The target was a KilA-N DNA-binding domain-containing protein from Pseudomonadaceae, possibly represented here by a single domain, and the binder was a nanobody (VHH).

Target sequence: MSTVDPITFAGTETLSLRQLDELNGLPKGTNFRWFKVCEADLVERVDYFLLPADEHQELIDRLKADGRIYPSTRHLLLLTRRGYQQLRQRSLS

Starting nanobody: QVQLVESGGGLVQVGGSLRLSCVVSGSISSNYLIGWYRQAPGKRREMVADINSRGSTNYAGSVKGRFTISRDNAKKTSYLQMNNVKPEDTGVYYCRLGSLDDYWGQGTQVTVSS

Here is the predicted structure of the unmutated complex.
């Protein structure tokens, strides 16, 4: 059963880096580092959404208040199901 | 190192057209989203349009139907075609890579005159 509450963005269900770290029992920052490694191979609006702070501050503030993203979040990164699957596959190699 | 260089700005009459270019150079994938932003005097920088590597586009409401963004991945270049320009389109136009490592161009001035 899912133990996370997905974040809906642009009609798509997504998970934050914090939700992915916590769902998988991983230390803070693990999925961020995995994303940085494969960012160049992923496609925005297919595998992830990168929401700049200066355009999405209200959403970012709300998600921080709800504990759904880390308080240190600058730009909001949301992974689609496809993006999460790609991230996991590449991190295990 | 990564550089973004805008060009094509200048003076254009109300109702006229202008085409901006953003060339991305350096050791970086052509898979990143390229975005165009603008800043008018005394105002905050705002998104104008963006395009991902698969050609999916977004536009600010104020330019939809008048501006068209495109890209040539082989040249690592984005183009912003500005049609039917209005005085409120005046400002410095910047391009940006949609990556966690904020990469911005230095900007090109567009001035719309009556």
């Amino acid at each position: 059963m899912s133990t996370v509450d997905p974040i809906t963005f642009a009609g798509t269900e997504t998970l934050s880096l914090r939700q992915l770290d916590e769902l998988n029992g991983l230390p803070k920052g693990t999925n961020f580092r995995w994303f940085k490694v494969c960012e160049a191979d992923l496609v925005e609006r297919v595998d992830y959404f990168l929401l700049p702070a200066d355009e999405h501050q209200e959403l970012i503030d709300r998600l921080k208040a709800d504990g759904r993203i880390y308080p240190s979040t600058r730009h909001l990164l949301l992974l689609t199901r496809r993006g999460y699957q790609q991230l996991r596959q590449r991190s295990l190699s | 190192q990564v550089q973004l260089v805008e060009s094509g700005g200048g003076l254009v009459q109300v109702g006229g057209s202008l085409r901006l270019s953003c060339v991305v150079s350096g050791s970086i994938s052509s898979n990143y989203l390229i975005g165009w932003y603008r800043q008018a005097p005394g105002k905050r920088r705002e998104m104008v349009a963006d395009i991902n590597s698969r050609g999916s586009t977004n536009y600010a409401g104020s330019v939809k139907g008048r501006f068209t963004i495109s890209r040539d991945n082989a040249k690592k270049t984005s183009y912003l075609q500005m049609n039917n320009v209005k005085p409120e389109d005046t400002g410095v136009y910047y391009c940006r890579l949609g990556s966690l490592d904020d990469y911005w161009g230095q900007g090109t001035q567009v001035t719309v005159s009556s």

The site ran from the target helix bearing F32, K36, E39 and A40, through the V43–V46 loop and a strand carrying L50, to P52 and E55, with H75 and L77 nearby. Nanobody residues are numbered sequentially, without an antibody scheme. All structures and mutation effects were inferred by computation, and none was measured. Each step mutated the template, meaning the best design up to that point.

## Step 1: Y32M

Y32M, in CDR1, reduced predicted binding. Methionine lay against target E39 and A40 as tyrosine had, and binder L100 gained contact with target L50. These contacts do not explain the decline, although a rigid ring may suit this helix surface better than a flexible chain.

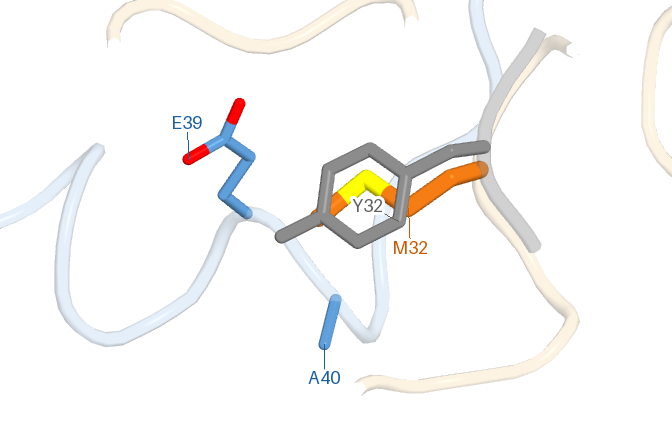
Y32M beside target E39 and A40, with the old side chain in gray, the new one in orange and target residues in blue. The close-ups each come from a single predicted structure, whose polar contacts are dashed; the text counts only contacts that most of the models share.

## Step 2: N31S and L33K

Together, the CDR1 mutations N31S and L33K are expected to reduce affinity greatly. N31 had hydrogen-bonded to the backbone of target A40, and L33 had rested on target E44. The variant could not be placed reliably, so there was no evidence that lysine paired with E44, and neither mutation could be singled out.

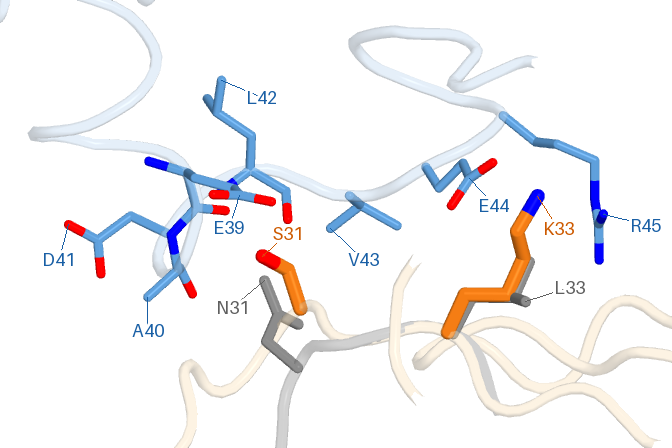
N31S and L33K overlaid on the template's pose, near target E39–R45.

## Step 3: L100Y

With L100Y in CDR3, predicted binding improved. Leucine had packed against target F32, F35 and K36. Tyrosine kept F32 and the backbone hydrogen bond to target E39, but exchanged F35 and K36 for L50 and H75. Its longer, flat side chain probably spanned this largely nonpolar patch better. The variant became the template.

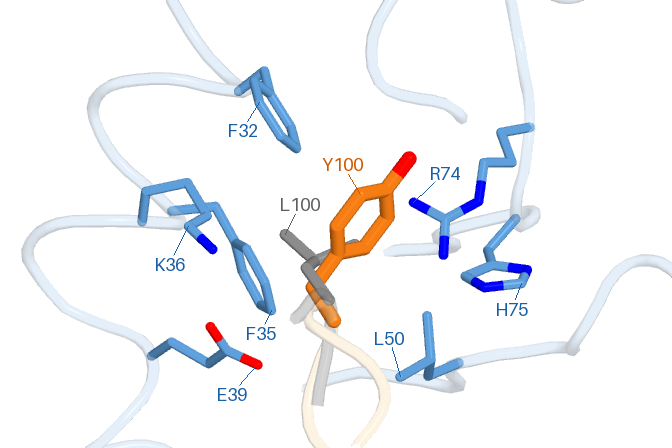
L100Y among target F32, F35, K36, E39, L50 and H75.

## Step 4: L33R and Y100W

Combining L33R in CDR1 with Y100W in CDR3 sharply reduced predicted binding. No dependable pose remained to show what replaced the packing of L33 on target E44, or of Y100 on target F32, L50 and H75. Either larger side chain might have been responsible.

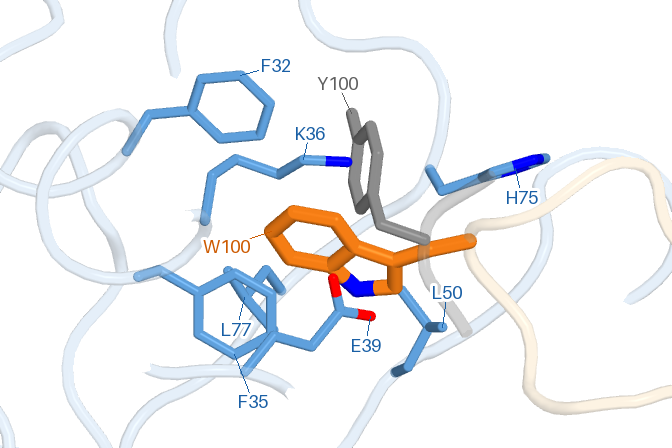
Y100W overlaid on the template's pose, near target F32, E39, L50, H75 and L77.

## Step 5: D102Q

The CDR3 mutation D102Q is expected to enhance affinity, and it was carried forward. Aspartate had hydrogen-bonded to target H75, whereas glutamine lay against target P52. A longer, neutral side chain may be easier to accommodate beside a nonpolar proline ring.

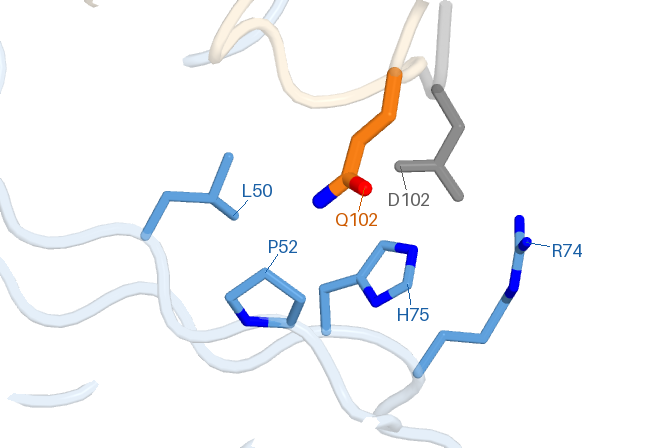
D102Q near target L50, P52, R74 and H75.

## Step 6: D50N

D50N, in CDR2, greatly reduced predicted binding. D50 had formed a salt bridge with target R45, and the variant had no reliable pose. Because asparagine is nearly the same size as aspartate, the negative charge was probably what mattered.

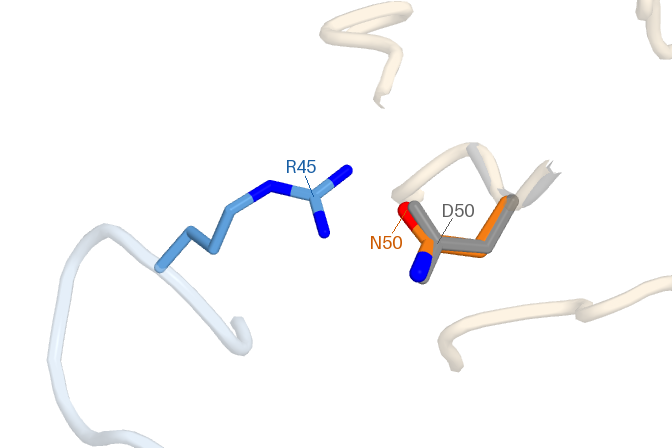
D50N overlaid on the template's pose, beside target R45.

## Step 7: N52P

Predicted binding fell steeply with N52P in CDR2. Asparagine had hydrogen-bonded to the backbone of target E44, while proline only packed against target R45. Binder Y100 also lost a hydrogen bond that it made in the template to the backbone of target H75. Proline cannot donate a hydrogen bond and may also have distorted the loop.

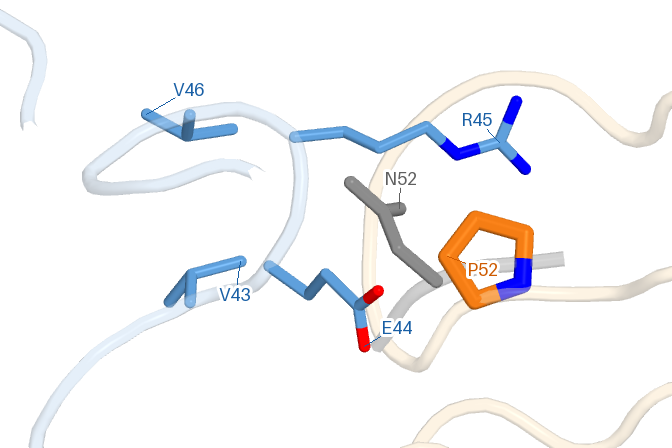
N52P beside target V43, E44, R45 and V46.

## Step 8: T57E

T57E, in CDR2, left predicted binding essentially unchanged, and it was not kept. Both residues only grazed target R45. The added negative charge formed no salt bridge, probably because this position lay too far toward the edge of the interface.

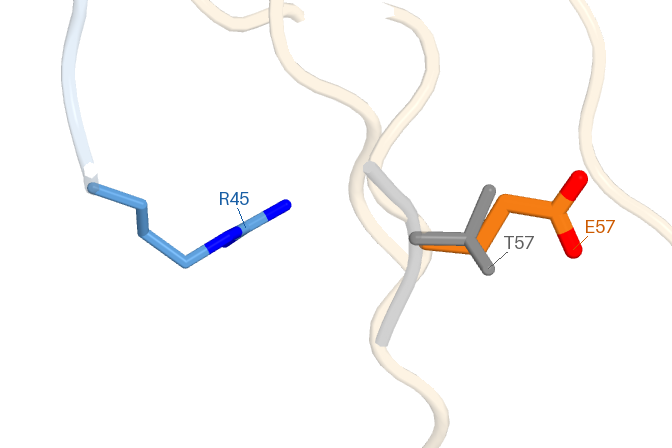
T57E near target R45.

## Step 9: I51E and D101E

Predicted binding improved with I51E in CDR2 and D101E in CDR3, and both entered the template. Binder residue 51 remained in marginal contact with target R45. D101 had formed a salt bridge with target K36, but E101 had no stable partner. The contacts do not account for the gain, and neither mutation was tested alone.

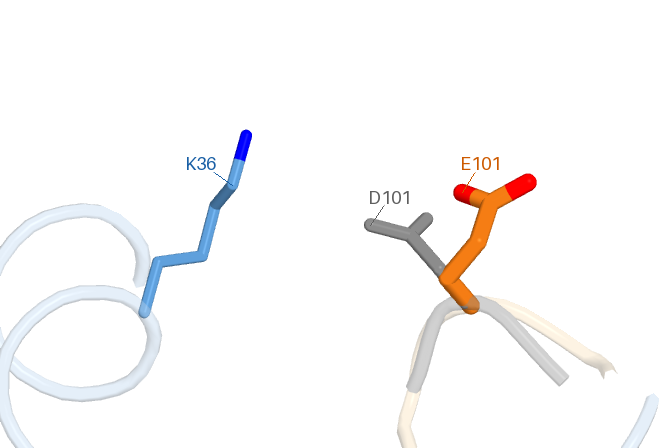
D101E near target K36.

## Step 10: N52L

N52L is expected to reduce affinity greatly. Leucine resembles asparagine in size but lacks the amide that bonded to the backbone of target E44, and no trustworthy pose emerged. Taken with N52P, this suggested that the position needs a hydrogen-bonding side chain.

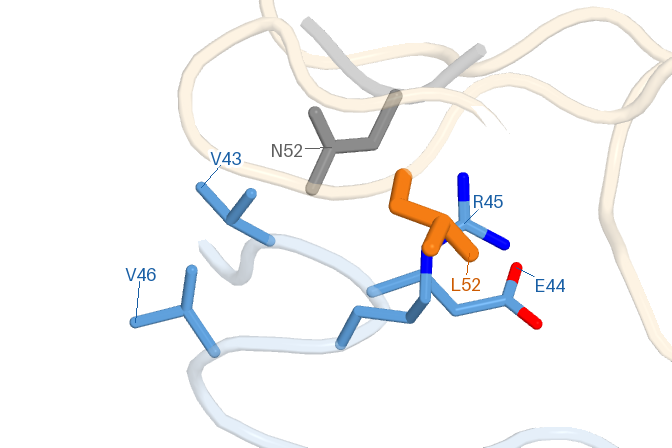
N52L overlaid on the template's pose, beside target V43–V46.

## Step 11: Y100W

On its own, Y100W reduced predicted binding. In this template, tyrosine packed against target F32, L50, H75 and L77 and bonded to the H75 backbone. Tryptophan added F35 and K36 and kept the backbone bond to E39, but lost L77 and the H75 bond. Extra bulk apparently could not replace the fit of tyrosine and its hydroxyl. The milder decline here pointed to a role for L33R in step 4, although the templates differed.

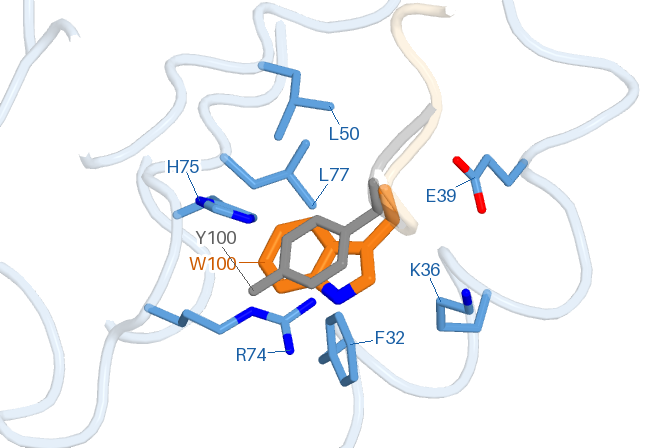
Y100W among target F32, K36, E39, L50, H75 and L77.

## Step 12: Y100T

Y100T caused a large reduction in predicted binding. Threonine touched target F35 and E39 and added a hydrogen bond to E39, while binder E101 gained a salt bridge with target K36. However, the contacts with target F32, L50, H75 and L77 were gone. The new polar bonds apparently did not compensate for leaving that patch uncovered.

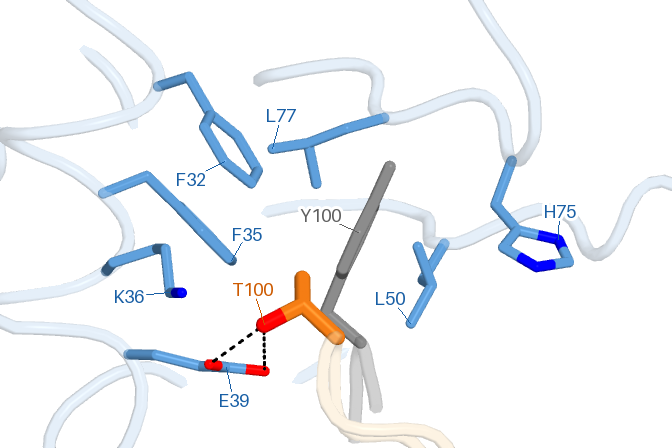
Y100T among target F32, F35, E39, L50, H75 and L77.

## Step 13: G98Y

The CDR3 mutation G98Y is expected to reduce affinity substantially. Glycine had only brushed target E44, Y48 and L50, whereas tyrosine packed against L50 and P52 and hydrogen-bonded to E55. These added contacts do not explain the loss. The loop may depend on the small size or backbone freedom of glycine.

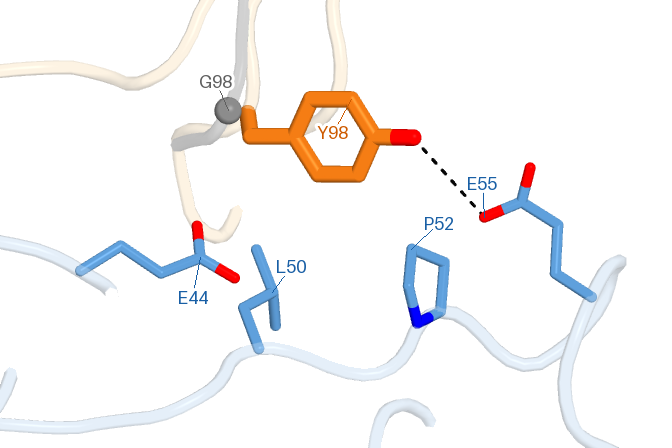
G98Y near target E44, L50, P52 and E55.

## Step 14: S29I and Y32W

The CDR1 pair S29I and Y32W reduced predicted binding. S29 had rested on target A40 and bonded to its backbone, but isoleucine made no lasting contact. W32 preserved the packing on target E39 and A40, while binder S56 lost a hydrogen bond to target R45. Removing the serine hydroxyl was a plausible cause, though it was not isolated.

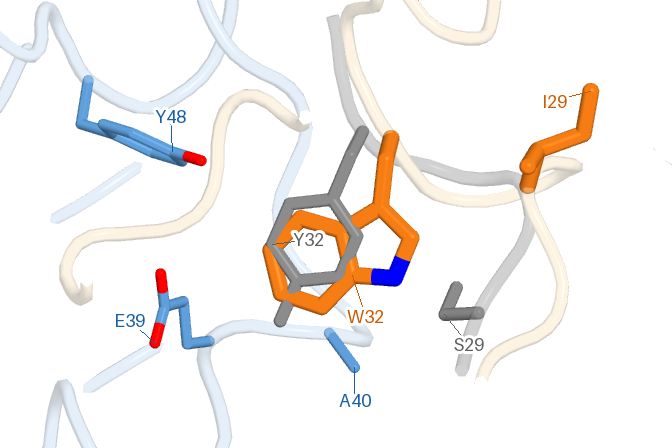
S29I and Y32W near target E39, A40 and Y48.

## Step 15: Y32W and G98S

When Y32W was paired with G98S, predicted binding was greatly reduced. This time W32 lost steady contact with target E39 and A40, and S98 merely skimmed target E44 and L50. Since W32 had stayed on the helix in step 14, even a small side chain at 98 may have shifted the loops, but the two effects could not be separated.

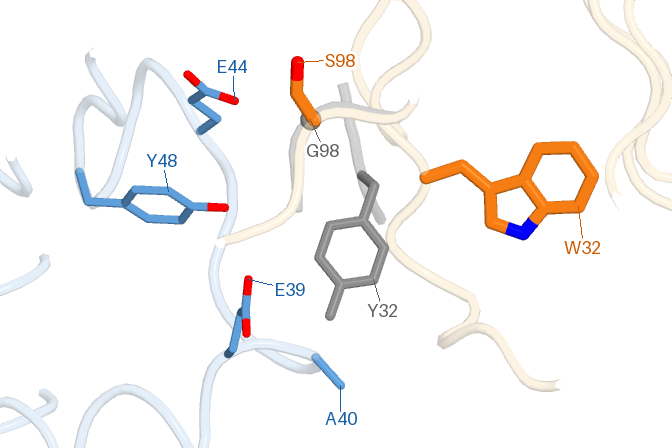
Y32W and G98S near target E39, A40, E44 and Y48.

## Step 16: S56R

S56R, in CDR2, is expected to reduce affinity sharply. Serine had hydrogen-bonded to target R45 through both its backbone and its side chain, and the variant could not be positioned with confidence. A long, positive side chain probably crowded and repelled R45.

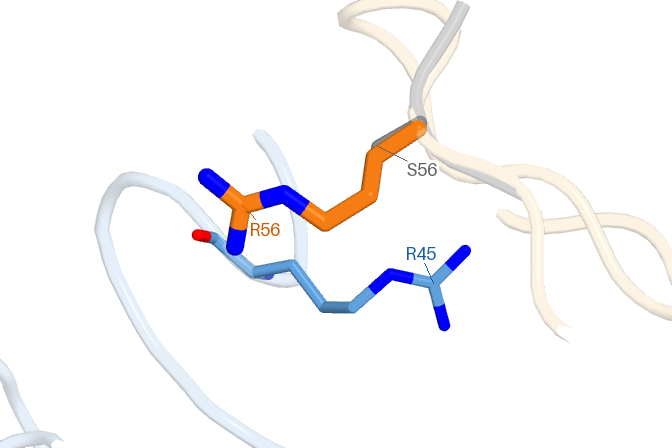
S56R overlaid on the template's pose, beside target R45.

## Step 17: S29W

Predicted binding was reduced by S29W. Like isoleucine, tryptophan lost the packing and hydrogen bond to target A40 and found no stable alternative, although binder N31 gained packing on A40. A small polar residue appeared to suit this end of the helix better.

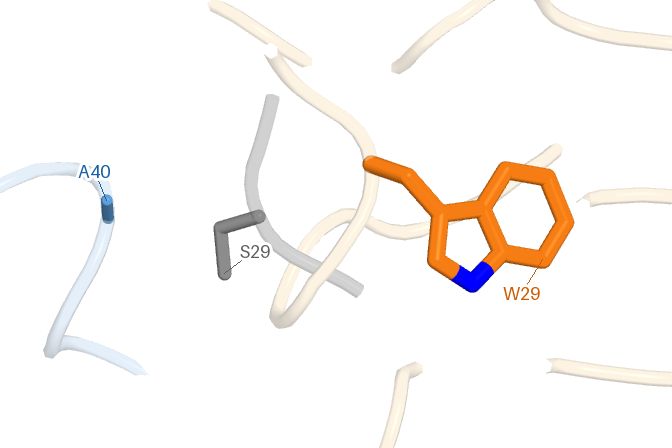
S29W near target A40.

## Step 18: N31Y and L33V

N31Y with L33V greatly reduced predicted binding. The mutations removed the amide that had bonded to the backbone of target A40 and shortened the side chain resting on target E44. The variant had no reliable pose and, as in step 2, the two contributions remained unresolved.

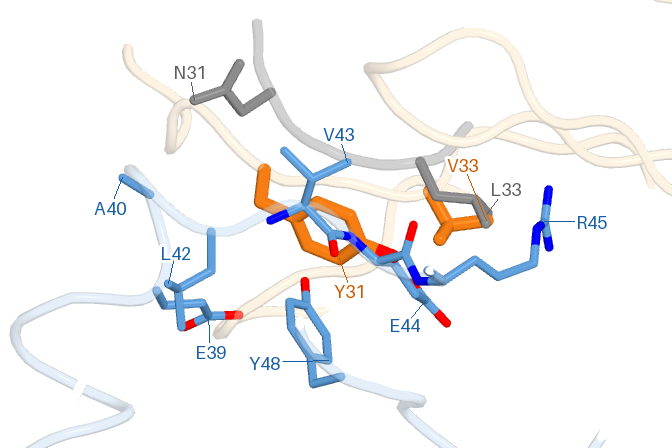
N31Y and L33V overlaid on the template's pose, near target E39, A40, L42–R45 and Y48.

## Final design

The best design was the template from step 9, carrying I51E, L100Y, D101E and D102Q. Its predicted binding was greatly improved over the start, and its interface was modelled with confidence.

Final nanobody: QVQLVESGGGLVQVGGSLRLSCVVSGSISSNYLIGWYRQAPGKRREMVADENSRGSTNYAGSVKGRFTISRDNAKKTSYLQMNNVKPEDTGVYYCRLGSYEQYWGQGTQVTVSS

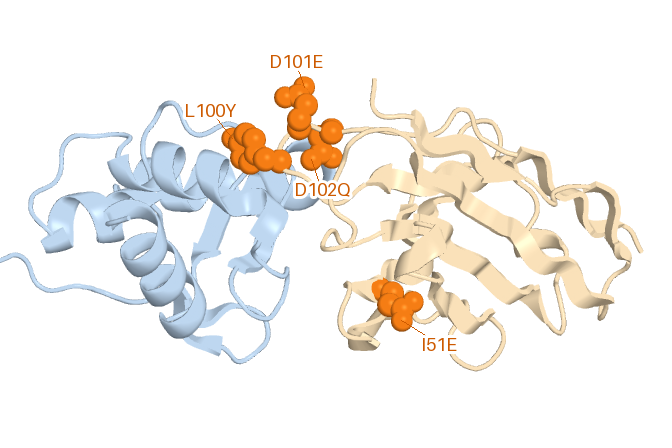
The final complex, with the target in pale blue, the binder in pale orange and side chains that differ from the start as orange spheres.

## What the target favored

In CDR3, the predictions favored tyrosine at 100, covering target F32, L50, H75 and L77 and bonding to E39 and H75. Leucine, tryptophan and especially threonine fared worse. Neutral glutamine at 102 suited target P52, and glycine was the best residue tried at 98. Glutamates at 51 and 101 were supported only as a pair.

In CDR2, the predictions favored short polar side chains against the target's E44–R45 loop: a negative charge at 50, a hydrogen-bonding amide at 52 and serine at 56. In CDR1, they favored S29 and N31 bonding to the backbone of target A40, Y32 on E39 and A40, and L33 on E44, although 31 and 33 were never changed alone. Binder Y37, R54 and R96 also met the target but were not varied.

The predictions argued against neutralizing binder D50, putting arginine at 56 beside target R45, replacing S29 or N52 with nonpolar residues, and adding bulk at 98, even where that bulk made new contacts.